Student: The target is a cyclic nucleotide-binding domain-containing protein: MISTDSSLLSALSPDGRDRILTAAREVNFPAGERLFQEGSPTDRFWTVRTGTVTLDMAVPGRRPASVETLHPGDLVGWSWLIPPYTWHLGAEALSPVRALEFDAREVREMCEADPELGRAVAIRVAEIIGHRLQQARARLLDLYGPPGDVPMR

The starting minibinder is: MKISKKELEKLIEEGKVLLEDFKKLPKEFSELAKYVYFYVQVLIKAVKDKEEDKEFLEELKKLSEETKKEAGEYSKKELKDYEELFKLFSF

Where do they meet?

Tutor: The binder's second helix covers a hydrophobic patch including target Trp78, Leu81, Ile82 and Ala126. Its first helix reaches target Leu133 and Arg137, and a loop meets target Glu116 and Arg119. Every structure and outcome here is a computer prediction, not a measurement. Throughout, changed residues are the binder's, and the partners they touch are the target's.

Student: Take Leu18Phe + Leu25Val + Leu85Phe. Leu18 rests against Leu133, Gln134 and Arg137, Leu25 against Leu140 and Leu141, and Leu85 against Pro83. Is predicted binding weaker or stronger?

Tutor: Much weaker, with no reliable placement. Reshaping these leucines together may spoil the fit, so the starting design remains the current lead.

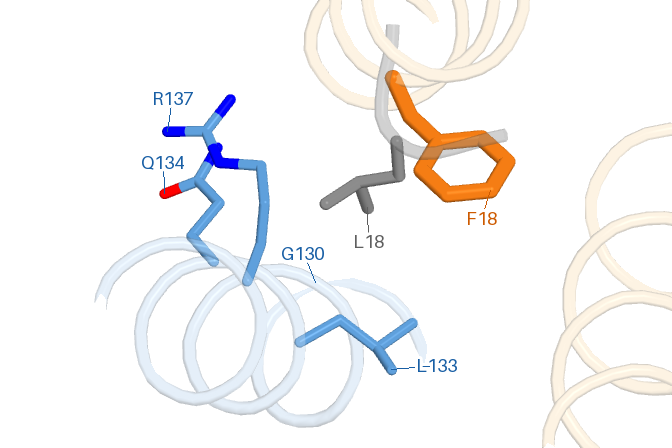
Leu18Phe on the earlier pose near target Leu133, Gln134 and Arg137, with the old side chain gray, the new orange and target residues blue. In every panel, a dashed line is a polar contact in that particular model; a bond that most other predictions lack is treated as absent in the text.

Student: Tyr39 covers Ala126, Ile129 and Gly130, Gln41 meets Ile82, and Asp81 meets Pro84. Predict how Tyr39Ala + Gln41Lys + Asp81Glu shifts affinity.

Tutor: Downward. The binder moves: Ala39 reaches only Ala126, Lys41 has no lasting partner, and Glu81 meets Pro83. Losing the ring's broad coverage plausibly contributes.

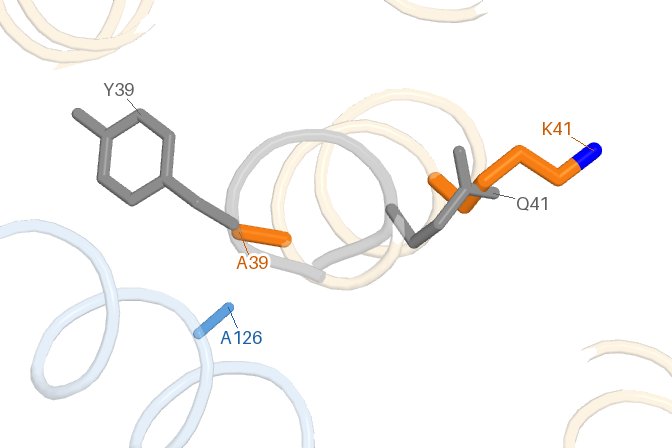
Tyr39Ala + Gln41Lys near target Ala126, with the old binder overlaid on the new pose.

Student: Leu8 grazes Ile123, and Leu18 lies along Leu133, Gln134 and Arg137. Tell me if Leu8Met + Leu18Asn compromises predicted binding.

Tutor: Yes, severely, and the placement becomes uncertain. Short, polar asparagine may be a poor substitute for leucine's hydrocarbon surface.

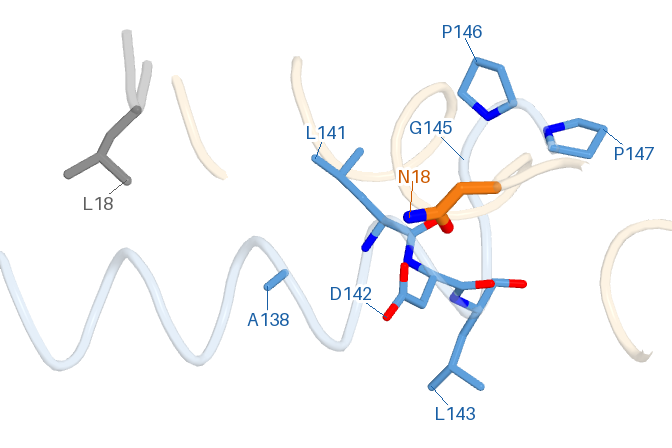
Leu18Asn on the earlier pose, with target Ala138, Leu141 and Asp142.

Student: Met1 has no regular partner, Glu52 brushes Arg119, and Asp81 touches Pro84. Is Met1Ala + Glu52Gln + Asp81Glu predicted to be neutral?

Tutor: No, detrimental, without a dependable pose. Such modest contacts don't explain the loss.

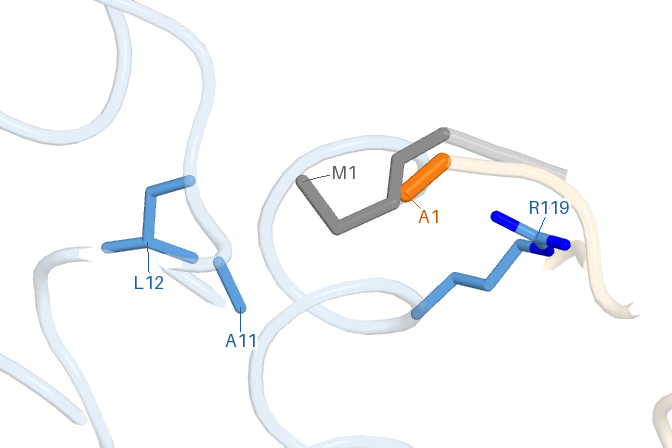
Met1Ala with target Ala11, Leu12 and Arg119.

Student: Besides Leu18 on Leu133, Lys34 skims Glu38 and His88, and Tyr82 covers Pro83 and Pro84. True or false: Leu18Gln + Lys34Gln + Tyr82Ile weakens predicted binding.

Tutor: True, greatly, and no convincing arrangement emerges. Leu18 is again a suspect, though losing aromatic packing against the prolines could also matter.

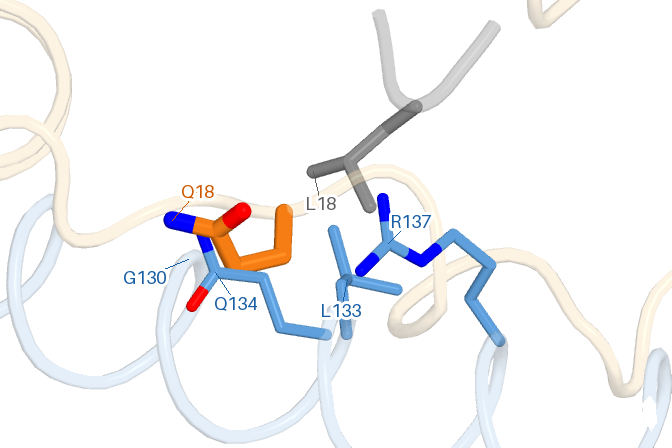
Leu18Gln on the earlier pose near target Leu133, Gln134 and Arg137.

Student: Lys45 leans on Leu81, Glu52 is near Arg119, and Asp81 touches Pro84. Is Lys45Asp + Glu52Lys + Asp81Glu expected to increase affinity?

Tutor: No, a decrease is expected, with the pose unresolved. Aspartate lacks lysine's long hydrocarbon stem, and Lys52 may repel Arg119. Asp81Glu also keeps appearing in weaker designs, though never alone.

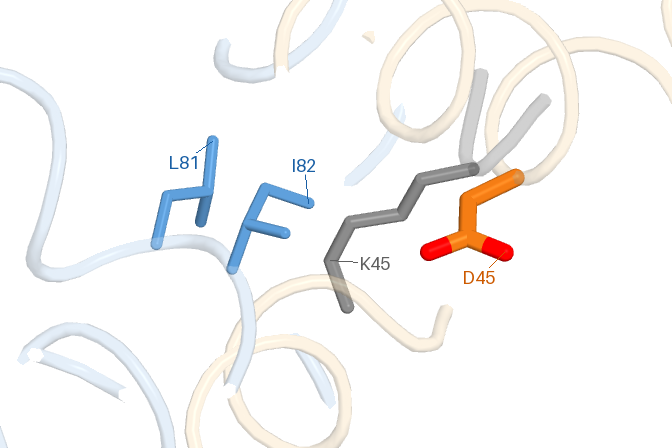
Lys45Asp on the earlier pose beside target Leu81 and Ile82.

Student: Glu28 touches Pro60, and Phe29 contacts Val59, Pro60 and Tyr144. Would Glu28Gln + Phe29Thr bind more weakly or more strongly?

Tutor: Probably neither; the prediction is roughly equal. Gln28 only brushes Tyr144 and Thr29 loses contact, suggesting this edge contributes little. The current lead stays.

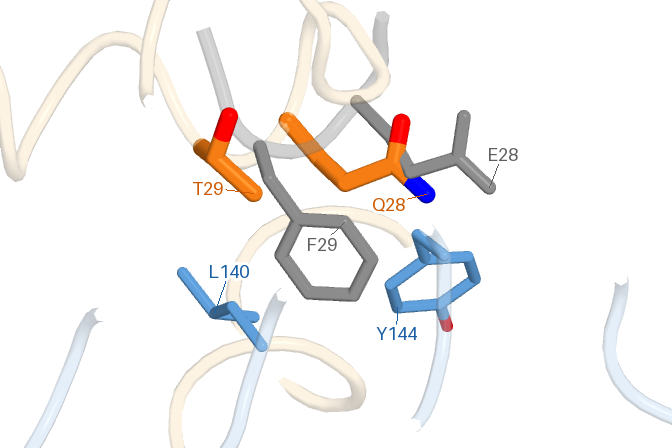
Glu28Gln + Phe29Thr near target Leu140 and Tyr144, with the old binder overlaid on the new pose.

Student: Leu25 sits on Leu140 and Leu141, Asp53 forms a salt bridge with Arg119, and Leu85 meets Pro83. Predict the direction for Leu25Gln + Asp53Glu + Leu85Ala.

Tutor: Neither; affinity is likely unchanged, and the current lead stands. Glu53 preserves the bridge, while Gln25 and Ala85 make only glancing contacts. Binder Phe22 also leaves Leu133 and Arg137, so that packing appears dispensable here.

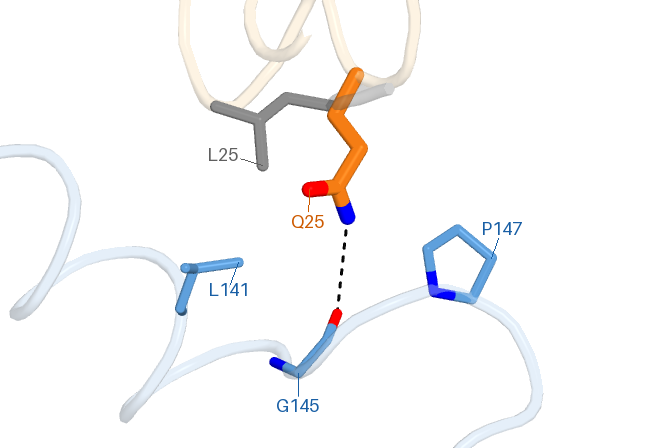
Leu25Gln near target Leu141 and Pro147, with the old binder overlaid on the new pose.

Student: Gln41 touches Ile82, while Val42 nestles among Ile82, Ala122, Val125 and Ala126. Tell me if Gln41Val + Val42Ala compromises predicted binding.

Tutor: It doesn't; it strengthens it, and this becomes the current lead. Val41 keeps Ile82, and Ala42 touches just Ala126. Valine may suit the nonpolar neighbor better, or alanine may let the helix settle more comfortably; their effects can't be separated.

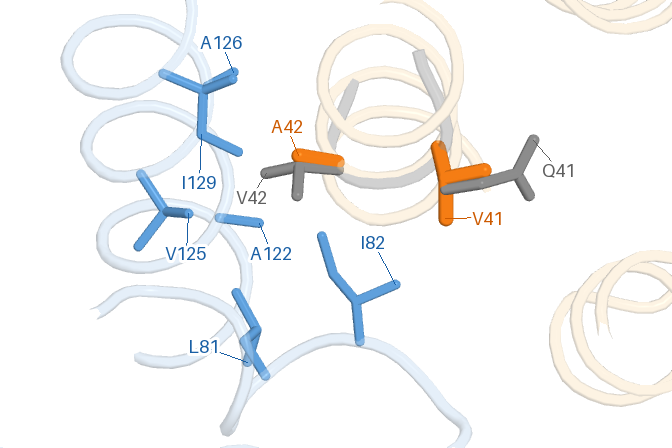
Gln41Val + Val42Ala with target Ile82, Ala122, Val125 and Ala126.

Student: Lys45 still leans on Leu81, while binder Glu83 and Leu88 have no consistent partners. Is Lys45Leu + Glu83Ala + Leu88Ile predicted to be neutral?

Tutor: No, beneficial, so these changes join the current lead. Leu45 packs against Leu81 without bringing a charge, a plausible advantage. But Ala83 also grazes Arg62, Ile88 grazes Tyr144, and binder Phe86 gains Met57 and Val67, so the credit is uncertain.

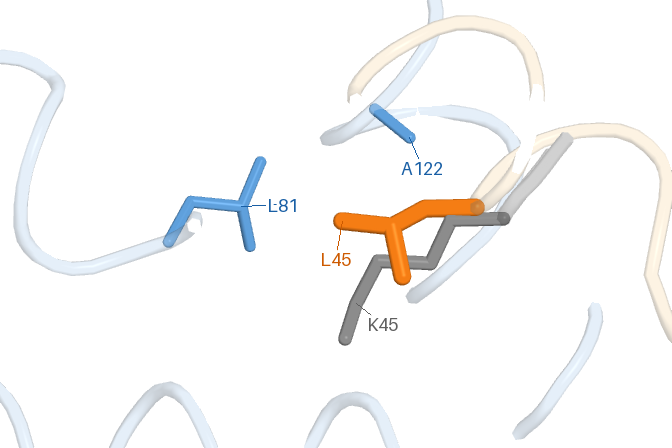
Lys45Leu beside target Leu81 and Ala122.

Student: In the current lead, Lys24 lies against Leu141 and Pro146, and Tyr39 spans Ala126, Ile129 and Gly130. True or false: Lys24Leu + Tyr39Val weakens predicted binding.

Tutor: True, sharply, and the binder finds no clear position. Like alanine, valine may be too small to cover the surface left open by the target's alanine and glycine.

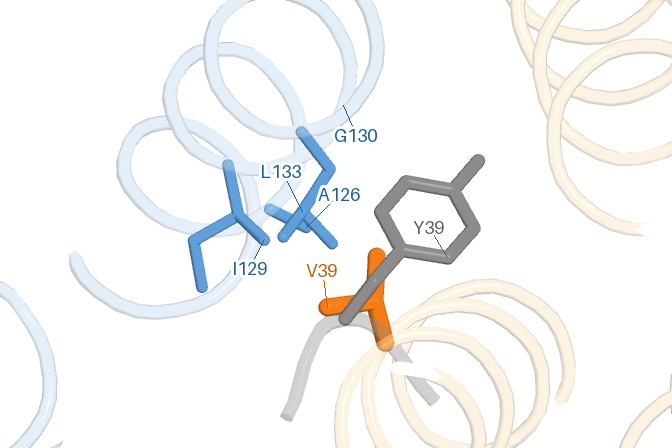
Tyr39Val with target Ala126, Ile129 and Gly130.

Student: Glu9 makes no persistent contact, while Lys50 bridges to Glu116 and lies against the similarly charged Arg119. Is Glu9Lys + Lys50Tyr expected to increase affinity?

Tutor: No, a large decrease is expected. Lys9 stays unengaged and Tyr50 merely skims Arg119. The pose moves, costing binder Asp53 its bridge and Phe86 its packing. Lysine's attraction to Glu116 probably outweighs any repulsion.

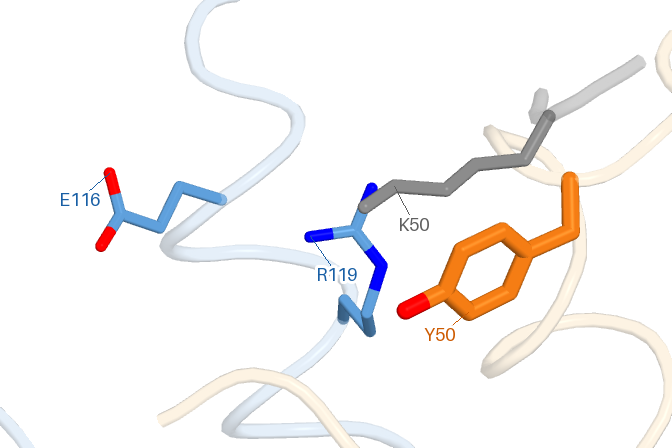
Lys50Tyr near target Glu116 and Arg119.

Student: Lys24 touches Leu141 and Pro146, Asp53 pairs with Arg119, and Ser90 brushes Val67 and Arg139. Would Lys24Ile + Asp53Tyr + Ser90Ile bind more weakly or more strongly?

Tutor: Far more weakly, by prediction. Both isoleucines keep the old contacts, but Tyr53 only grazes Arg119, making the lost salt bridge the likeliest cause.

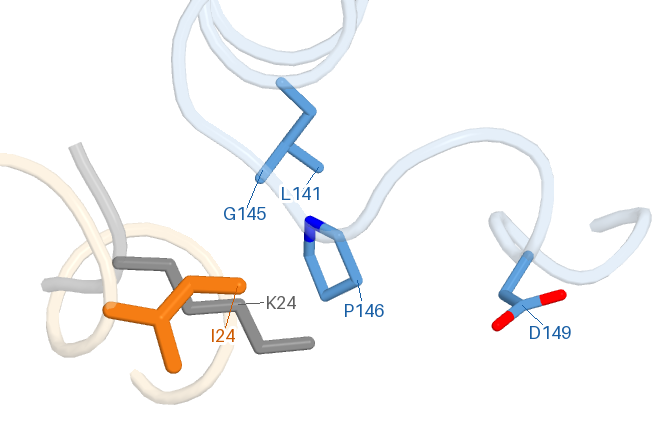
Lys24Ile with target Leu141, Pro146 and Asp149.

Student: Leu18 adjoins Leu133, Gln134 and Arg137, Leu43 touches Ala126, and Lys80 has no stable partner. Predict how Leu18Lys + Leu43Tyr + Lys80Leu shifts affinity.

Tutor: Steeply downward, with no trustworthy pose. Lysine would put positive charge beside Arg137, and tyrosine might crowd Ala126.

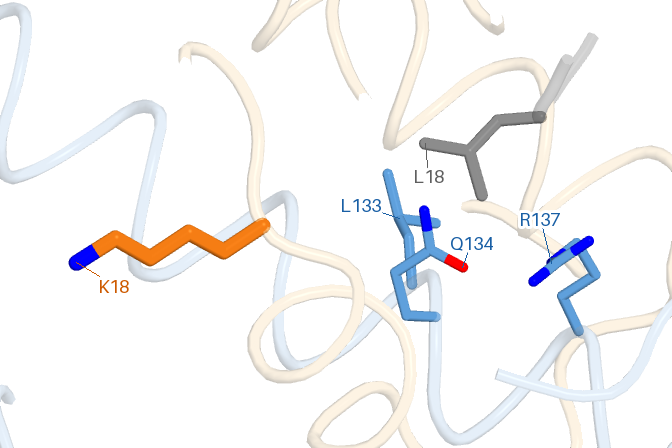
Leu18Lys on the earlier pose near target Leu133, Gln134 and Arg137.

Student: Lys50 pairs with Glu116, and Phe89 lightly touches Val67. Tell me if Lys50Tyr + Phe89Lys compromises predicted binding.

Tutor: Yes, heavily, leaving the placement unsettled. Lys50Tyr now accompanies a large loss with a different companion change, strengthening the case for its salt bridge.

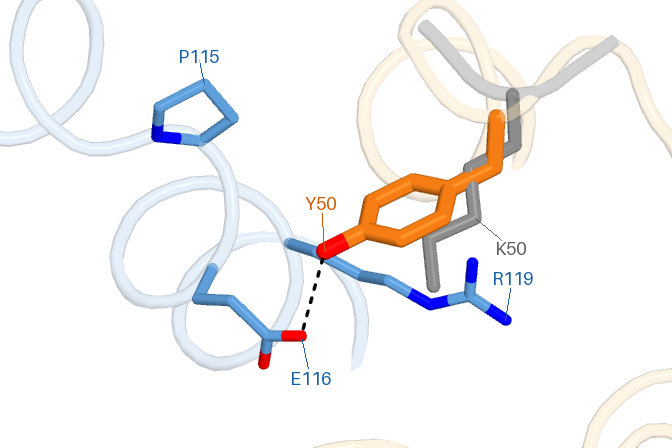
Lys50Tyr with target Pro115, Glu116 and Arg119.

Student: Asp53 bridges to Arg119, while Phe89 and Phe91 skim Val67 and Glu68, respectively. Is Asp53Pro + Phe89Val + Phe91His predicted to be neutral?

Tutor: No, strongly detrimental. None of the new residues holds a contact, the binder shifts, and its Lys50 loses Glu116. The loop's bridges may support each other.

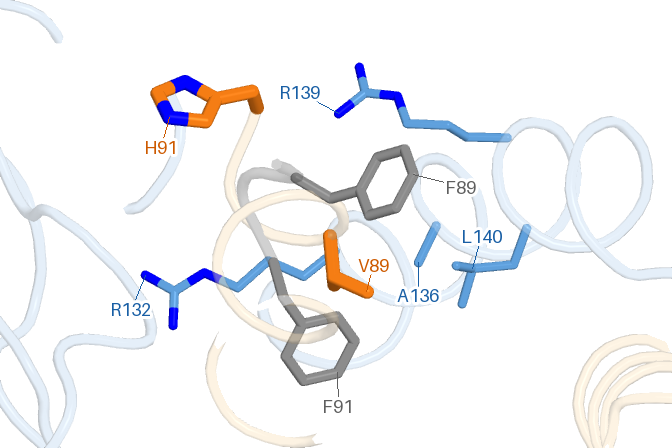
Phe89Val + Phe91His near target Arg139 and Leu140, with the old binder overlaid on the new pose.

Student: Leu25 now contacts Leu140, Leu141 and Tyr144, and Asp53 still pairs with Arg119. True or false: Leu25Glu + Asp53Arg weakens predicted binding.

Tutor: True, drastically, with no credible pose. Arginine facing Arg119 would turn attraction into repulsion. Glu25 may also hurt by placing charge among leucines, although neutral glutamine is tolerated there.

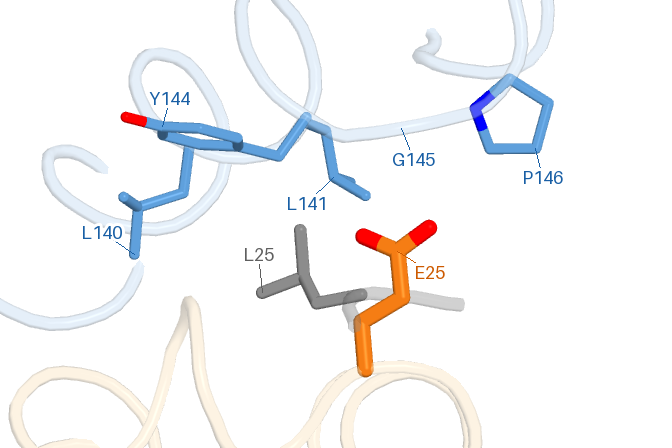
Leu25Glu on the earlier pose near target Leu140, Leu141 and Tyr144.

Student: Phe22 rests on Leu133 and Arg137, and Leu45 on Leu81. Is Phe22Ile + Leu45Phe expected to increase affinity?

Tutor: No, a decrease is expected. Ile22 loses contact, while Phe45 keeps Leu81 and adds Pro83. Since Phe22's packing disappears harmlessly in an earlier design, the contacts alone don't settle the cause.

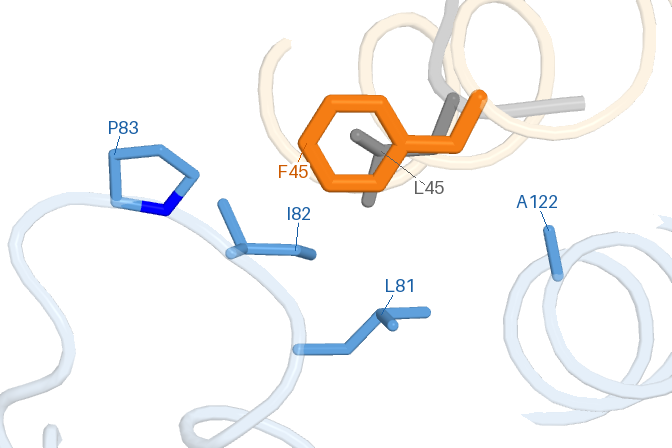
Leu45Phe with target Leu81, Ile82 and Pro83.

Student: Which design comes out best overall?

Tutor: The one carrying Gln41Val + Val42Ala + Lys45Leu + Glu83Ala + Leu88Ile, with a confidently modelled interface and far better predicted binding than the start: MKISKKELEKLIEEGKVLLEDFKKLPKEFSELAKYVYFYVVALILAVKDKEEDKEFLEELKKLSEETKKEAGEYSKKELKDYAELFKIFSF

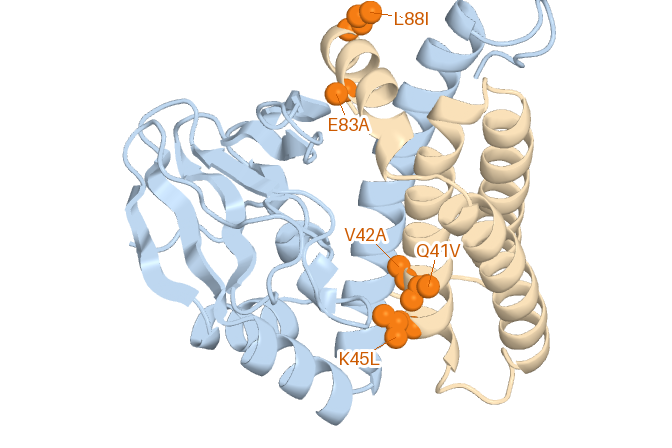
The final complex, with the target pale blue, the binder pale orange and side chains differing from the start as orange spheres.

Student: What does this target want from a binder?

Tutor: The predictions favor a nonpolar helix face flanked by complementary charges, though grouped changes make each assignment an inference. On the binder, they favor Val41 against target Ile82, a small Ala42 against target Ala126, and Leu45 against target Leu81. They favor keeping a large ring at binder position 39, over target Ala126, Ile129 and Gly130, and leucine at 18, beside target Leu133.

In the binder's loop, they favor Lys50 for target Glu116 and an acid, aspartate or glutamate, at 53 for target Arg119. Binder positions 28 and 29 look forgiving, and 25 and 85 accept some changes. The predictions argue against shrinking Tyr39, replacing Leu18, putting aspartate or phenylalanine at 45, or breaking either of the loop's salt bridges.